Tuning a minibinder against an HPr phosphocarrier protein

The starting design was a helical minibinder of 64 residues, which rested its second and third helices against a mostly helical face of its target, an HPr family phosphocarrier protein from Domibacillus.

Target sequence: MTMLQKQIVVGLDPGLESRAASHFVQKASSFSSDILLIKNEKKVAAKSIMGIMASAIRQGDNVTLITNGQDEEKAIHVLGGILTSGFDK

Starting binder sequence: MSFMEVLDSLPPKNPDRGLFIYLFKHDFVSQYNSKKKEGYSEKELEEFAEKSMKLFLEKLKEFD

Predicted complex (target, then binder):
């Protein structure tokens, strides 16, 4: 099967704080794929604002991004880019 | 006033705050309904709503 995963050191400054978290979740929700983030063995649905804010993902954290679905390649590229480099790219 | 009534009554004030309220409302409703189908008791659902409201209010302050 074709699900994708990528390990990312979060470069987004200062990370997924409330404003960035909201925009990340909005972008994640634009994809039809299931999207999961793993931090310290805890699974977080990327489409859940409650989960993302509770996860406290910050710059320098190691996370695993997993995408599974019809648009999984685009999802992992776009969301991985946001986590690595921020929203402008 | 229930947490849902609070969420429905809040003005967006600005685009980022409005987006946060929208996303939180829909996520809360989705999770609440899922827990209800899983058989959570009324007390457990009330506790979930209380914890969710505390998180919401704490994070809402970050938008101003």
């Amino acid at each position: 099967m074709t699900m994708l995963q990528k390990q990312i050191v979060v470069g987004l400054d200062p990370g997924l704080e409330s404003r960035a978290a909201s925009h990340f979740v909005q972008k994640a929700s634009s994809f039809s794929s299931d999207i999961l983030l793993i931090k310290n063995e805890k699974k977080v649905a990327a489409k859940s604002i409650m989960g993302i804010m509770a996860s406290a993902i910050r710059q320098g954290d190691n996370v695993t991004l997993i995408t599974n679905g019809q648009d999984e390649e685009k999802a992992i590229h776009v969301l991985g880019g946001i986590l690595t480099s921020g929203f402008d790219k | 006033m229930s947490f849902m009534e609070v969420l429905d009554s809040l003005p967006p004030k600005n685009p980022d705050r409005g987006l946060f309220i929208y996303l939180f409302k829909h996520d809360f409703v989705s999770q609440y309904n899922s827990k209800k189908k899983e058989g959570y008791s009324e007390k457990e659902l009330e506790e979930f709503a209380e914890k969710s409201m505390k998180l919401f209010l704490e994070k809402l302050k970050e938008f101003d």

The binder's Phe20, Leu23, Phe24 and Phe48 together covered a hydrophobic patch formed by target Val25, Ile49, Met50 and Met53. Binder Leu19 and Phe63 lay along the target helix bearing Ser18 through Gln26. Among the polar contacts, binder Asp16 paired with target Arg19, and binder Asp27 hydrogen bonded around target Ser48. All structures and effects on binding described here came from computation, not experiment.

1. The first mutant combined D8N, N14G and E62D. Of the original residues, only Glu62 steadily touched the target, hydrogen bonding to its Ser18 but lying near its similarly charged Glu17. The predicted effect on binding, judged against the starting design, was an improvement. Asp62 kept the bond, added a backbone hydrogen bond to target Arg19 and no longer approached Glu17. The shorter side chain may have eased repulsion, though its share of the gain was not isolated. This mutant became the current lead.

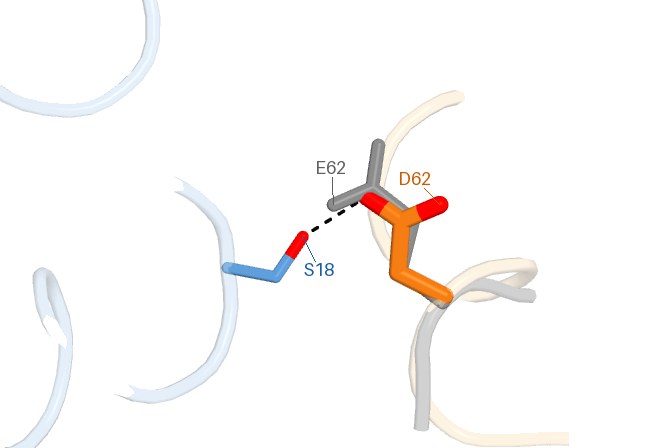
E62D is shown beside target Ser18, with the old side chain gray, the new one orange and the target residue blue. Throughout, dashed lines are the polar contacts of just the one model drawn; some don't hold up in repeat predictions, and the text doesn't count them.

2. L19E, L23A, F24A and F63K replaced hydrophobic residues that together touched the target helix from Ser18 to Gln26, plus target Ile49 and Met50. The takeaway was that predicted binding deteriorated sharply. No reliable bound arrangement emerged. Shrinking two side chains and charging two others probably removed much of the nonpolar surface that favors association.

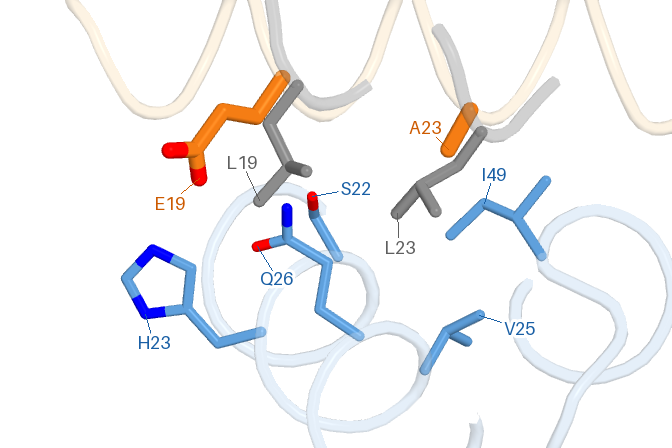
L19E and L23A are shown with target Ser22, His23, Val25, Gln26 and Ile49.

3. Next came F20Q, L23V, F24I and K59I. Phe20, Leu23 and Phe24 had surrounded target Ile49, while Phe20 and Lys59 touched target Met53. This mutant was predicted to underperform the current lead by a wide margin, and it could not be placed with confidence. Polar glutamine and the smaller, beta-branched residues at 23 and 24 may have covered the patch poorly.

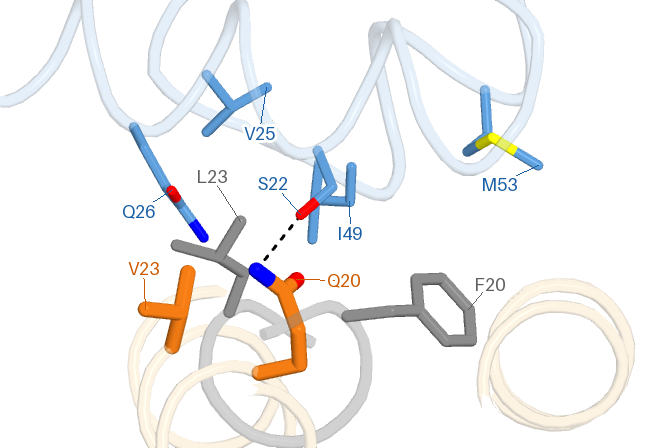
L23V and F20Q appear with target Ser22, Val25, Gln26, Ile49 and Met53.

4. L19V changed the leucine lying against target Ser22, His23 and Gln26, and F24R changed the ring on target Ile49 and Met50. Together they gave a predicted affinity that was severely compromised. The binding position was left uncertain, but forcing a charged arginine against hydrophobic side chains was a plausible cost.

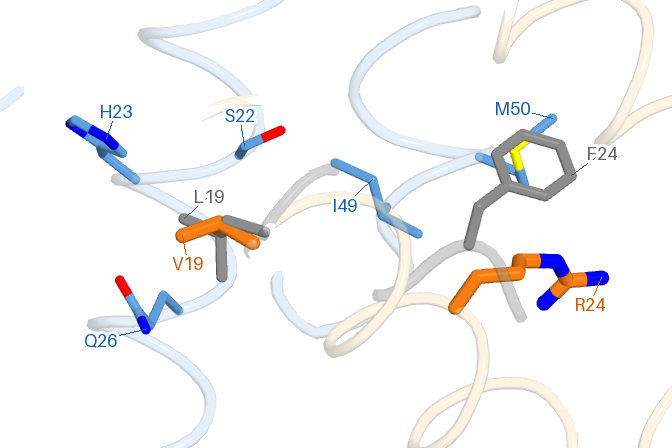
L19V and F24R appear with target Ser22, His23, Gln26, Ile49 and Met50.

5. F20L, F24N and F63N replaced the two rings around target Ile49 and the ring on target Ser18 and Arg19. The result was likely a far poorer binder than the current lead. Leu20 still reached target Ile49 and Met53, but Asn24 lost target Met50, Asn63 lost target Arg19, and binder Asp62 left target Ser18. Small polar amides were probably weak substitutes for broad aromatic surfaces.

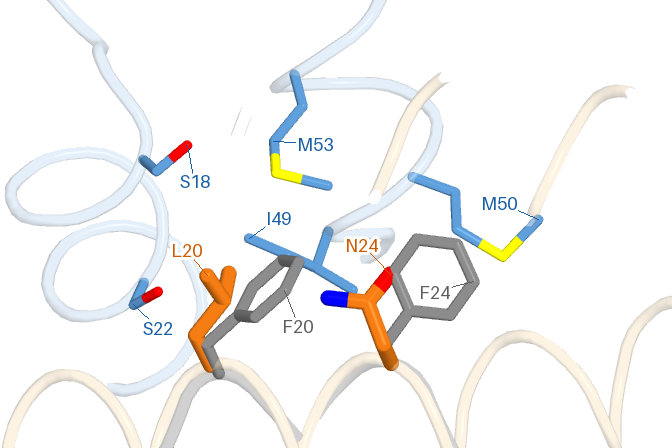
F20L and F24N are drawn with target Ser18, Ser22, Ile49, Met50 and Met53.

6. P11V, P12E, S34A and L55F were made together. Leu55, in the third helix, had touched target Met50, and the others had no lasting contact. The computed effect on binding, relative to the current lead, was an improvement. Phe55 settled on target Met53 and Ala54, although binder Asp62 lost its backbone bond to target Arg19. The ring may have covered the patch better, and removing two prolines may have steadied the first helix. All four mutations were carried forward.

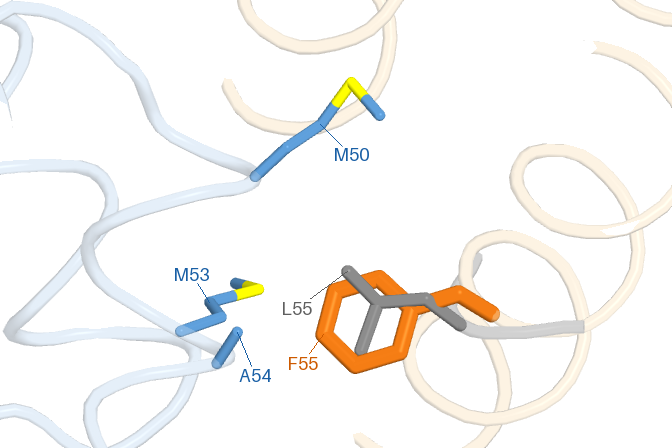
L55F is shown with target Met50, Met53 and Ala54.

7. F20Y, F48M and F63W varied three phenylalanines. Phe20 had touched target Ile49 and Met53, Phe48 target Met50, and Phe63 target Ser18, Arg19 and, in this lead, Met53. The upshot was a steep fall in predicted binding. Tyr20 kept its partners, but Met48 made no steady contact and Trp63 retained only Ser18. Even a larger ring apparently did not guarantee more coverage.

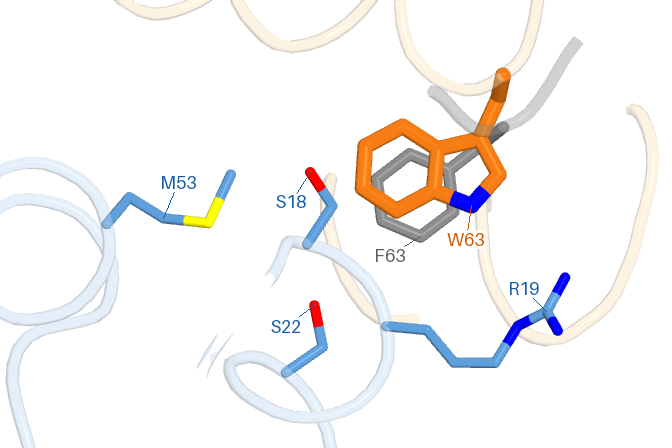
F63W is shown with target Ser18, Arg19, Ser22 and Met53.

8. D16E, L19A and D62P followed. Asp16 had bonded to target Arg19 and His23, Leu19 had rested on target Ser22, His23 and Gln26, and Asp62 had bonded to target Ser18. This mutant underperformed the current lead in modelled binding. Glu16 kept the salt bridge but lost His23, Ala19 only grazed Gln26, and Pro62 exchanged Ser18 for a backbone bond to Arg19. A looser fit along this target helix was the likely cause.

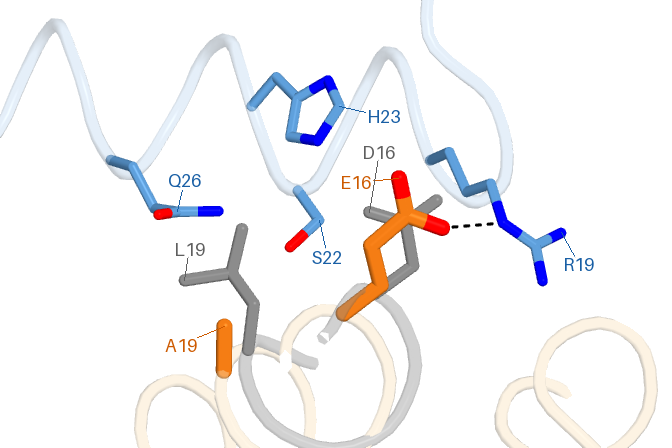
D16E and L19A appear with target Arg19, Ser22, His23 and Gln26.

9. L23I altered the leucine on target Ser22, Val25 and Ile49, and F63V the ring on target Ser18, Arg19 and Met53. Introduced into the binder, they greatly compromised the expected affinity. Ile23 kept the same neighbors, whereas Val63 lost Met53 and held Arg19 only through a backbone bond. Binder Phe48 also left target Met50, and binder Asp62 left target Ser18. Lost bulk at 63 could explain this, though isoleucine's different shape may have contributed.

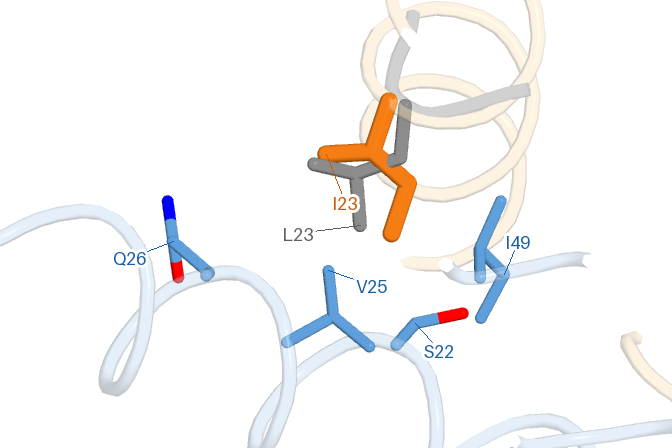
L23I is drawn with target Ser22, Val25, Gln26 and Ile49.

10. This mutant carried L23P, D27N, S52I and F63Y. Asp27 had hydrogen bonded to target Ser48 and the backbone of target Ile49 and Met50, Ser52 had skimmed that methionine, and Leu23 and Phe63 sat as before. It was predicted to be a much poorer binder than the current lead. No dependable complex was obtained. Proline probably disturbed the second helix, and neutral asparagine may have suited the backbone NH groups less well than a carboxylate.

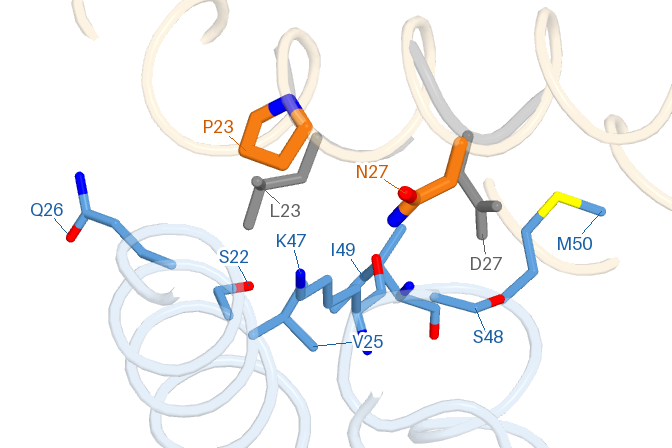
D27N and L23P, laid onto the earlier design's pose, appear with target Ser22, Val25, Ser48, Ile49 and Met50.

11. D16A and Q31L replaced the aspartate bonded to target Arg19 and His23 and the glutamine bonded to target Ser48. Their predicted effect on binding, judged against the current lead, was a reduction. Ala16 scarcely reached Arg19, and Leu31 leaned on target Met50. That new hydrophobic contact apparently did not repay the lost salt bridge and hydrogen bonding.

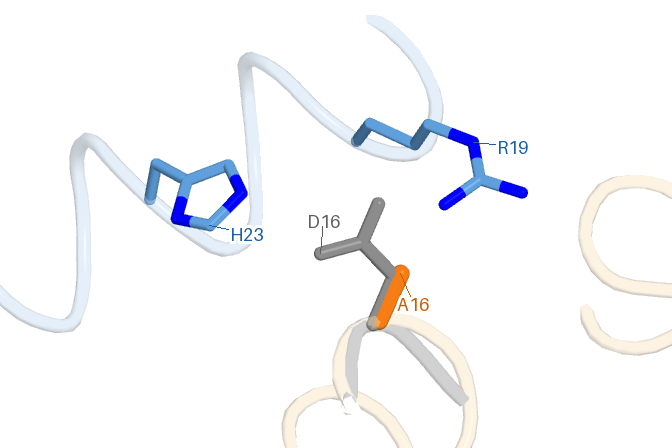
D16A is shown with target Arg19 and His23.

12. L19F, F20Y, F48Y and F55M changed the leucine on target Ser22, His23 and Gln26 and three rings over the hydrophobic patch. The takeaway was that computed binding deteriorated greatly. Phe19 retained only Gln26, while both tyrosines kept their partners and Met55 added target Met50. The contacts explained little of so large a drop, though poor fit at 19 or the cost of burying hydroxyl groups may have mattered.

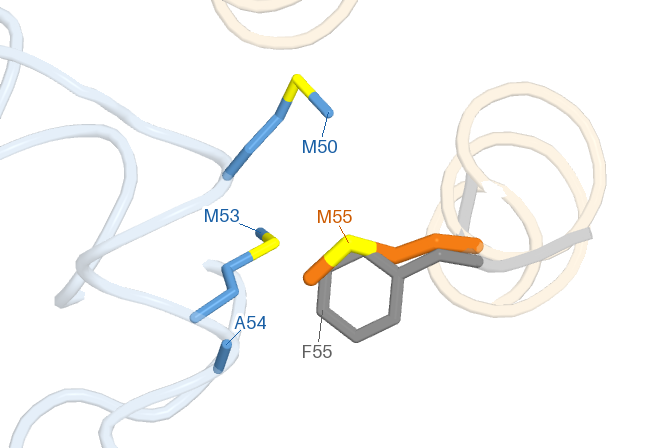
F55M is shown with target Met50, Met53 and Ala54.

13. K13R and D27E paired a position lacking steady target contact with the aspartate bonded to target Ser48, Ile49 and Met50. The binder carrying them fell short of the current lead in predicted binding. Glu27 reproduced the aspartate's contacts, but binder Gln31 lost its bond to target Ser48. The extra methylene may have upset this compact polar network, although an effect of K13R could not be excluded.

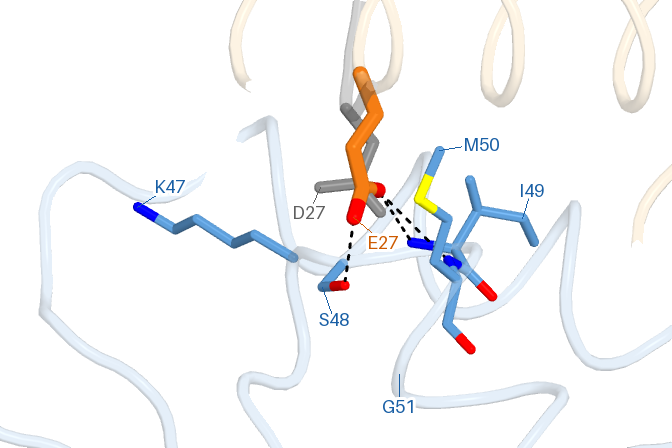
D27E is drawn with target Lys47, Ser48, Ile49, Met50 and Gly51.

14. L19V, F24G and F63R revisited Leu19 and Phe63 along the target's Ser18 to Gln26 stretch, and Phe24 on target Ile49 and Met50. They gave a modelled affinity that was heavily compromised. Val19 reached only target Gln26, Gly24 hardly met the patch, and Arg63 bonded to the backbone of target Ser18 while losing target Arg19 and Met53. Lost hydrophobic coverage probably dominated, and glycine may also have weakened the helix.

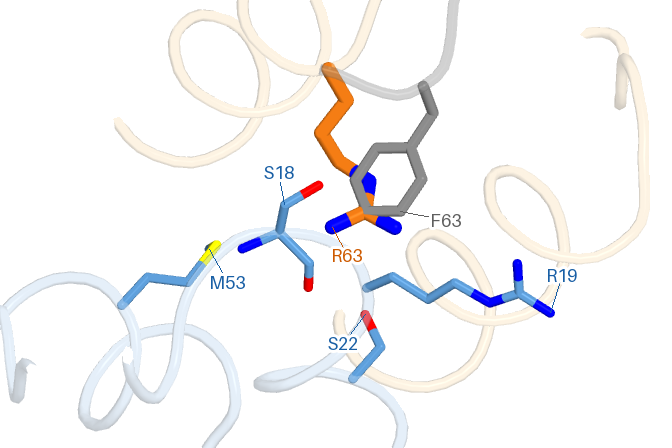
F63R appears with target Ser18, Arg19, Ser22 and Met53.

15. L23I, D27E, E58K and D62K came together. Leu23 and Asp27 had both touched target Ile49, Asp62 had bonded to target Ser18, and Glu58 had no regular partner. This was likely a far weaker binder than the current lead. Ile23 traded target Val25 for Gln26, Glu27 kept its hydrogen bonds but no longer nestled against Ile49, and Lys62 merely brushed Ser18. Binder Gln31 again lost target Ser48, and binder Phe48 lost target Met50, suggesting that several small misfits added up.

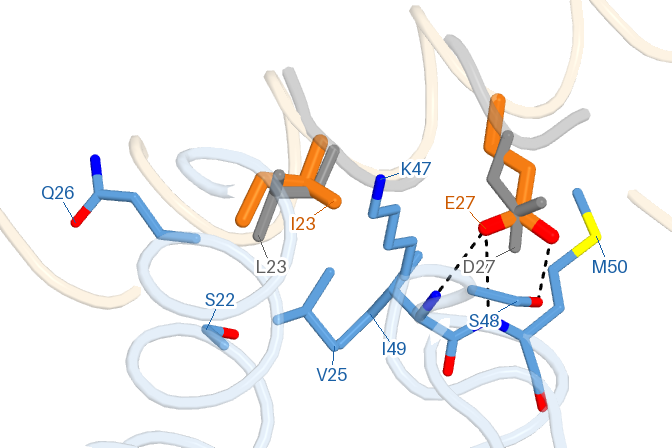
D27E and L23I appear with target Ser22, Val25, Gln26, Ser48, Ile49 and Met50.

16. S9D and P15D altered the first helix and the loop after it, where neither original residue steadily touched the target. The predicted effect on binding, judged against the current lead, was an improvement. Neither aspartate made steady contact either, but binder Met4 now met target Ser29 and Ser30, and binder Leu7 met target Gln26. The pair probably acted indirectly, letting the first helix settle against the target. This mutant became the current lead.

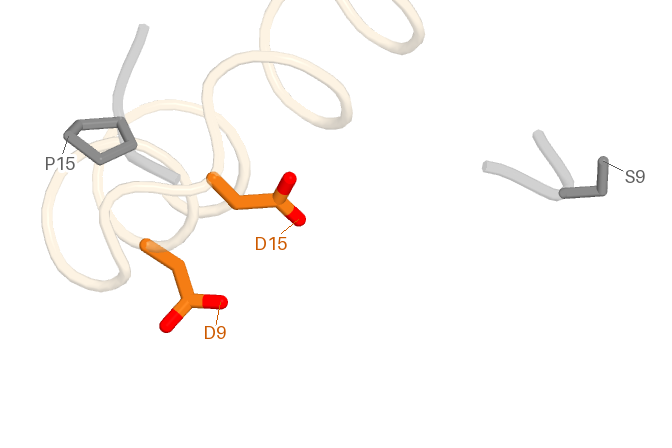
S9D and P15D are shown with the old binder laid onto the new pose and no target residue near enough to draw.

17. L19Y, F28H and K59M were then introduced. Leu19 had lain on target Ser22, His23 and Gln26, Phe28 had grazed target Met50, and Lys59 had touched target Met53. The upshot was that predicted binding deteriorated severely. The new residues kept those contacts, and Tyr19 added a bond to the backbone of Ser22. However, binder Val11 lost the contact it had by then made with target His23 and Gln26, and binder Asp16 lost its bond to His23. The bulky tyrosine may have crowded these neighbors.

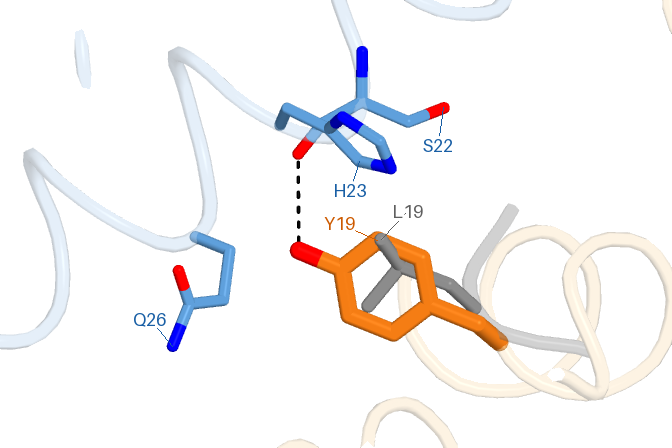
L19Y is drawn with target Ser22, His23 and Gln26.

The best design overall was mutant 16, carrying D8N, S9D, P11V, P12E, N14G, P15D, S34A, L55F and E62D. It was predicted to bind far better than the starting design, with a confidently modelled interface.

Final binder sequence: MSFMEVLNDLVEKGDDRGLFIYLFKHDFVSQYNAKKKEGYSEKELEEFAEKSMKFFLEKLKDFD

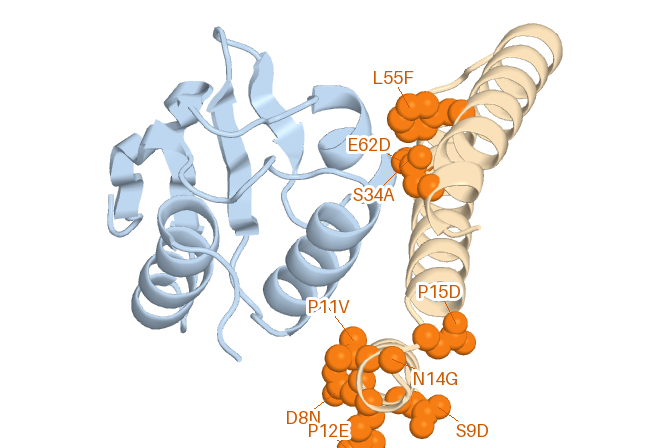
The final complex is shown with the target pale blue, the binder pale orange and the side chains that differ from the start as orange spheres.

The predictions favored a binder that covered target Ile49, Met50, Met53 and Ala54 with phenylalanines at 20, 24, 48 and 55, and fitted the neighboring target helix with leucines at 19 and 23 and phenylalanine at 63. Around this core they favored short acidic side chains: Asp16 for target Arg19 and His23, Asp62 for target Ser18, and Asp27, accompanied by Gln31, for target Ser48 and the adjacent backbone. The binder's first helix extended the interface, with Met4, Leu7 and Val11 lying along the target from His23 to Ser30 and binder Asn8 hydrogen bonding to target Gln26.

The predictions disfavored mutants that put small, polar or charged residues in the hydrophobic core, larger rings at 19, 20 or 63, beta-branched residues or proline at 23, or longer acids at 16 and 27. Because mutations always came in groups, these individual preferences remained inferences. Every predicted gain left the second helix's contact residues intact and came with changes around them or away from direct contact.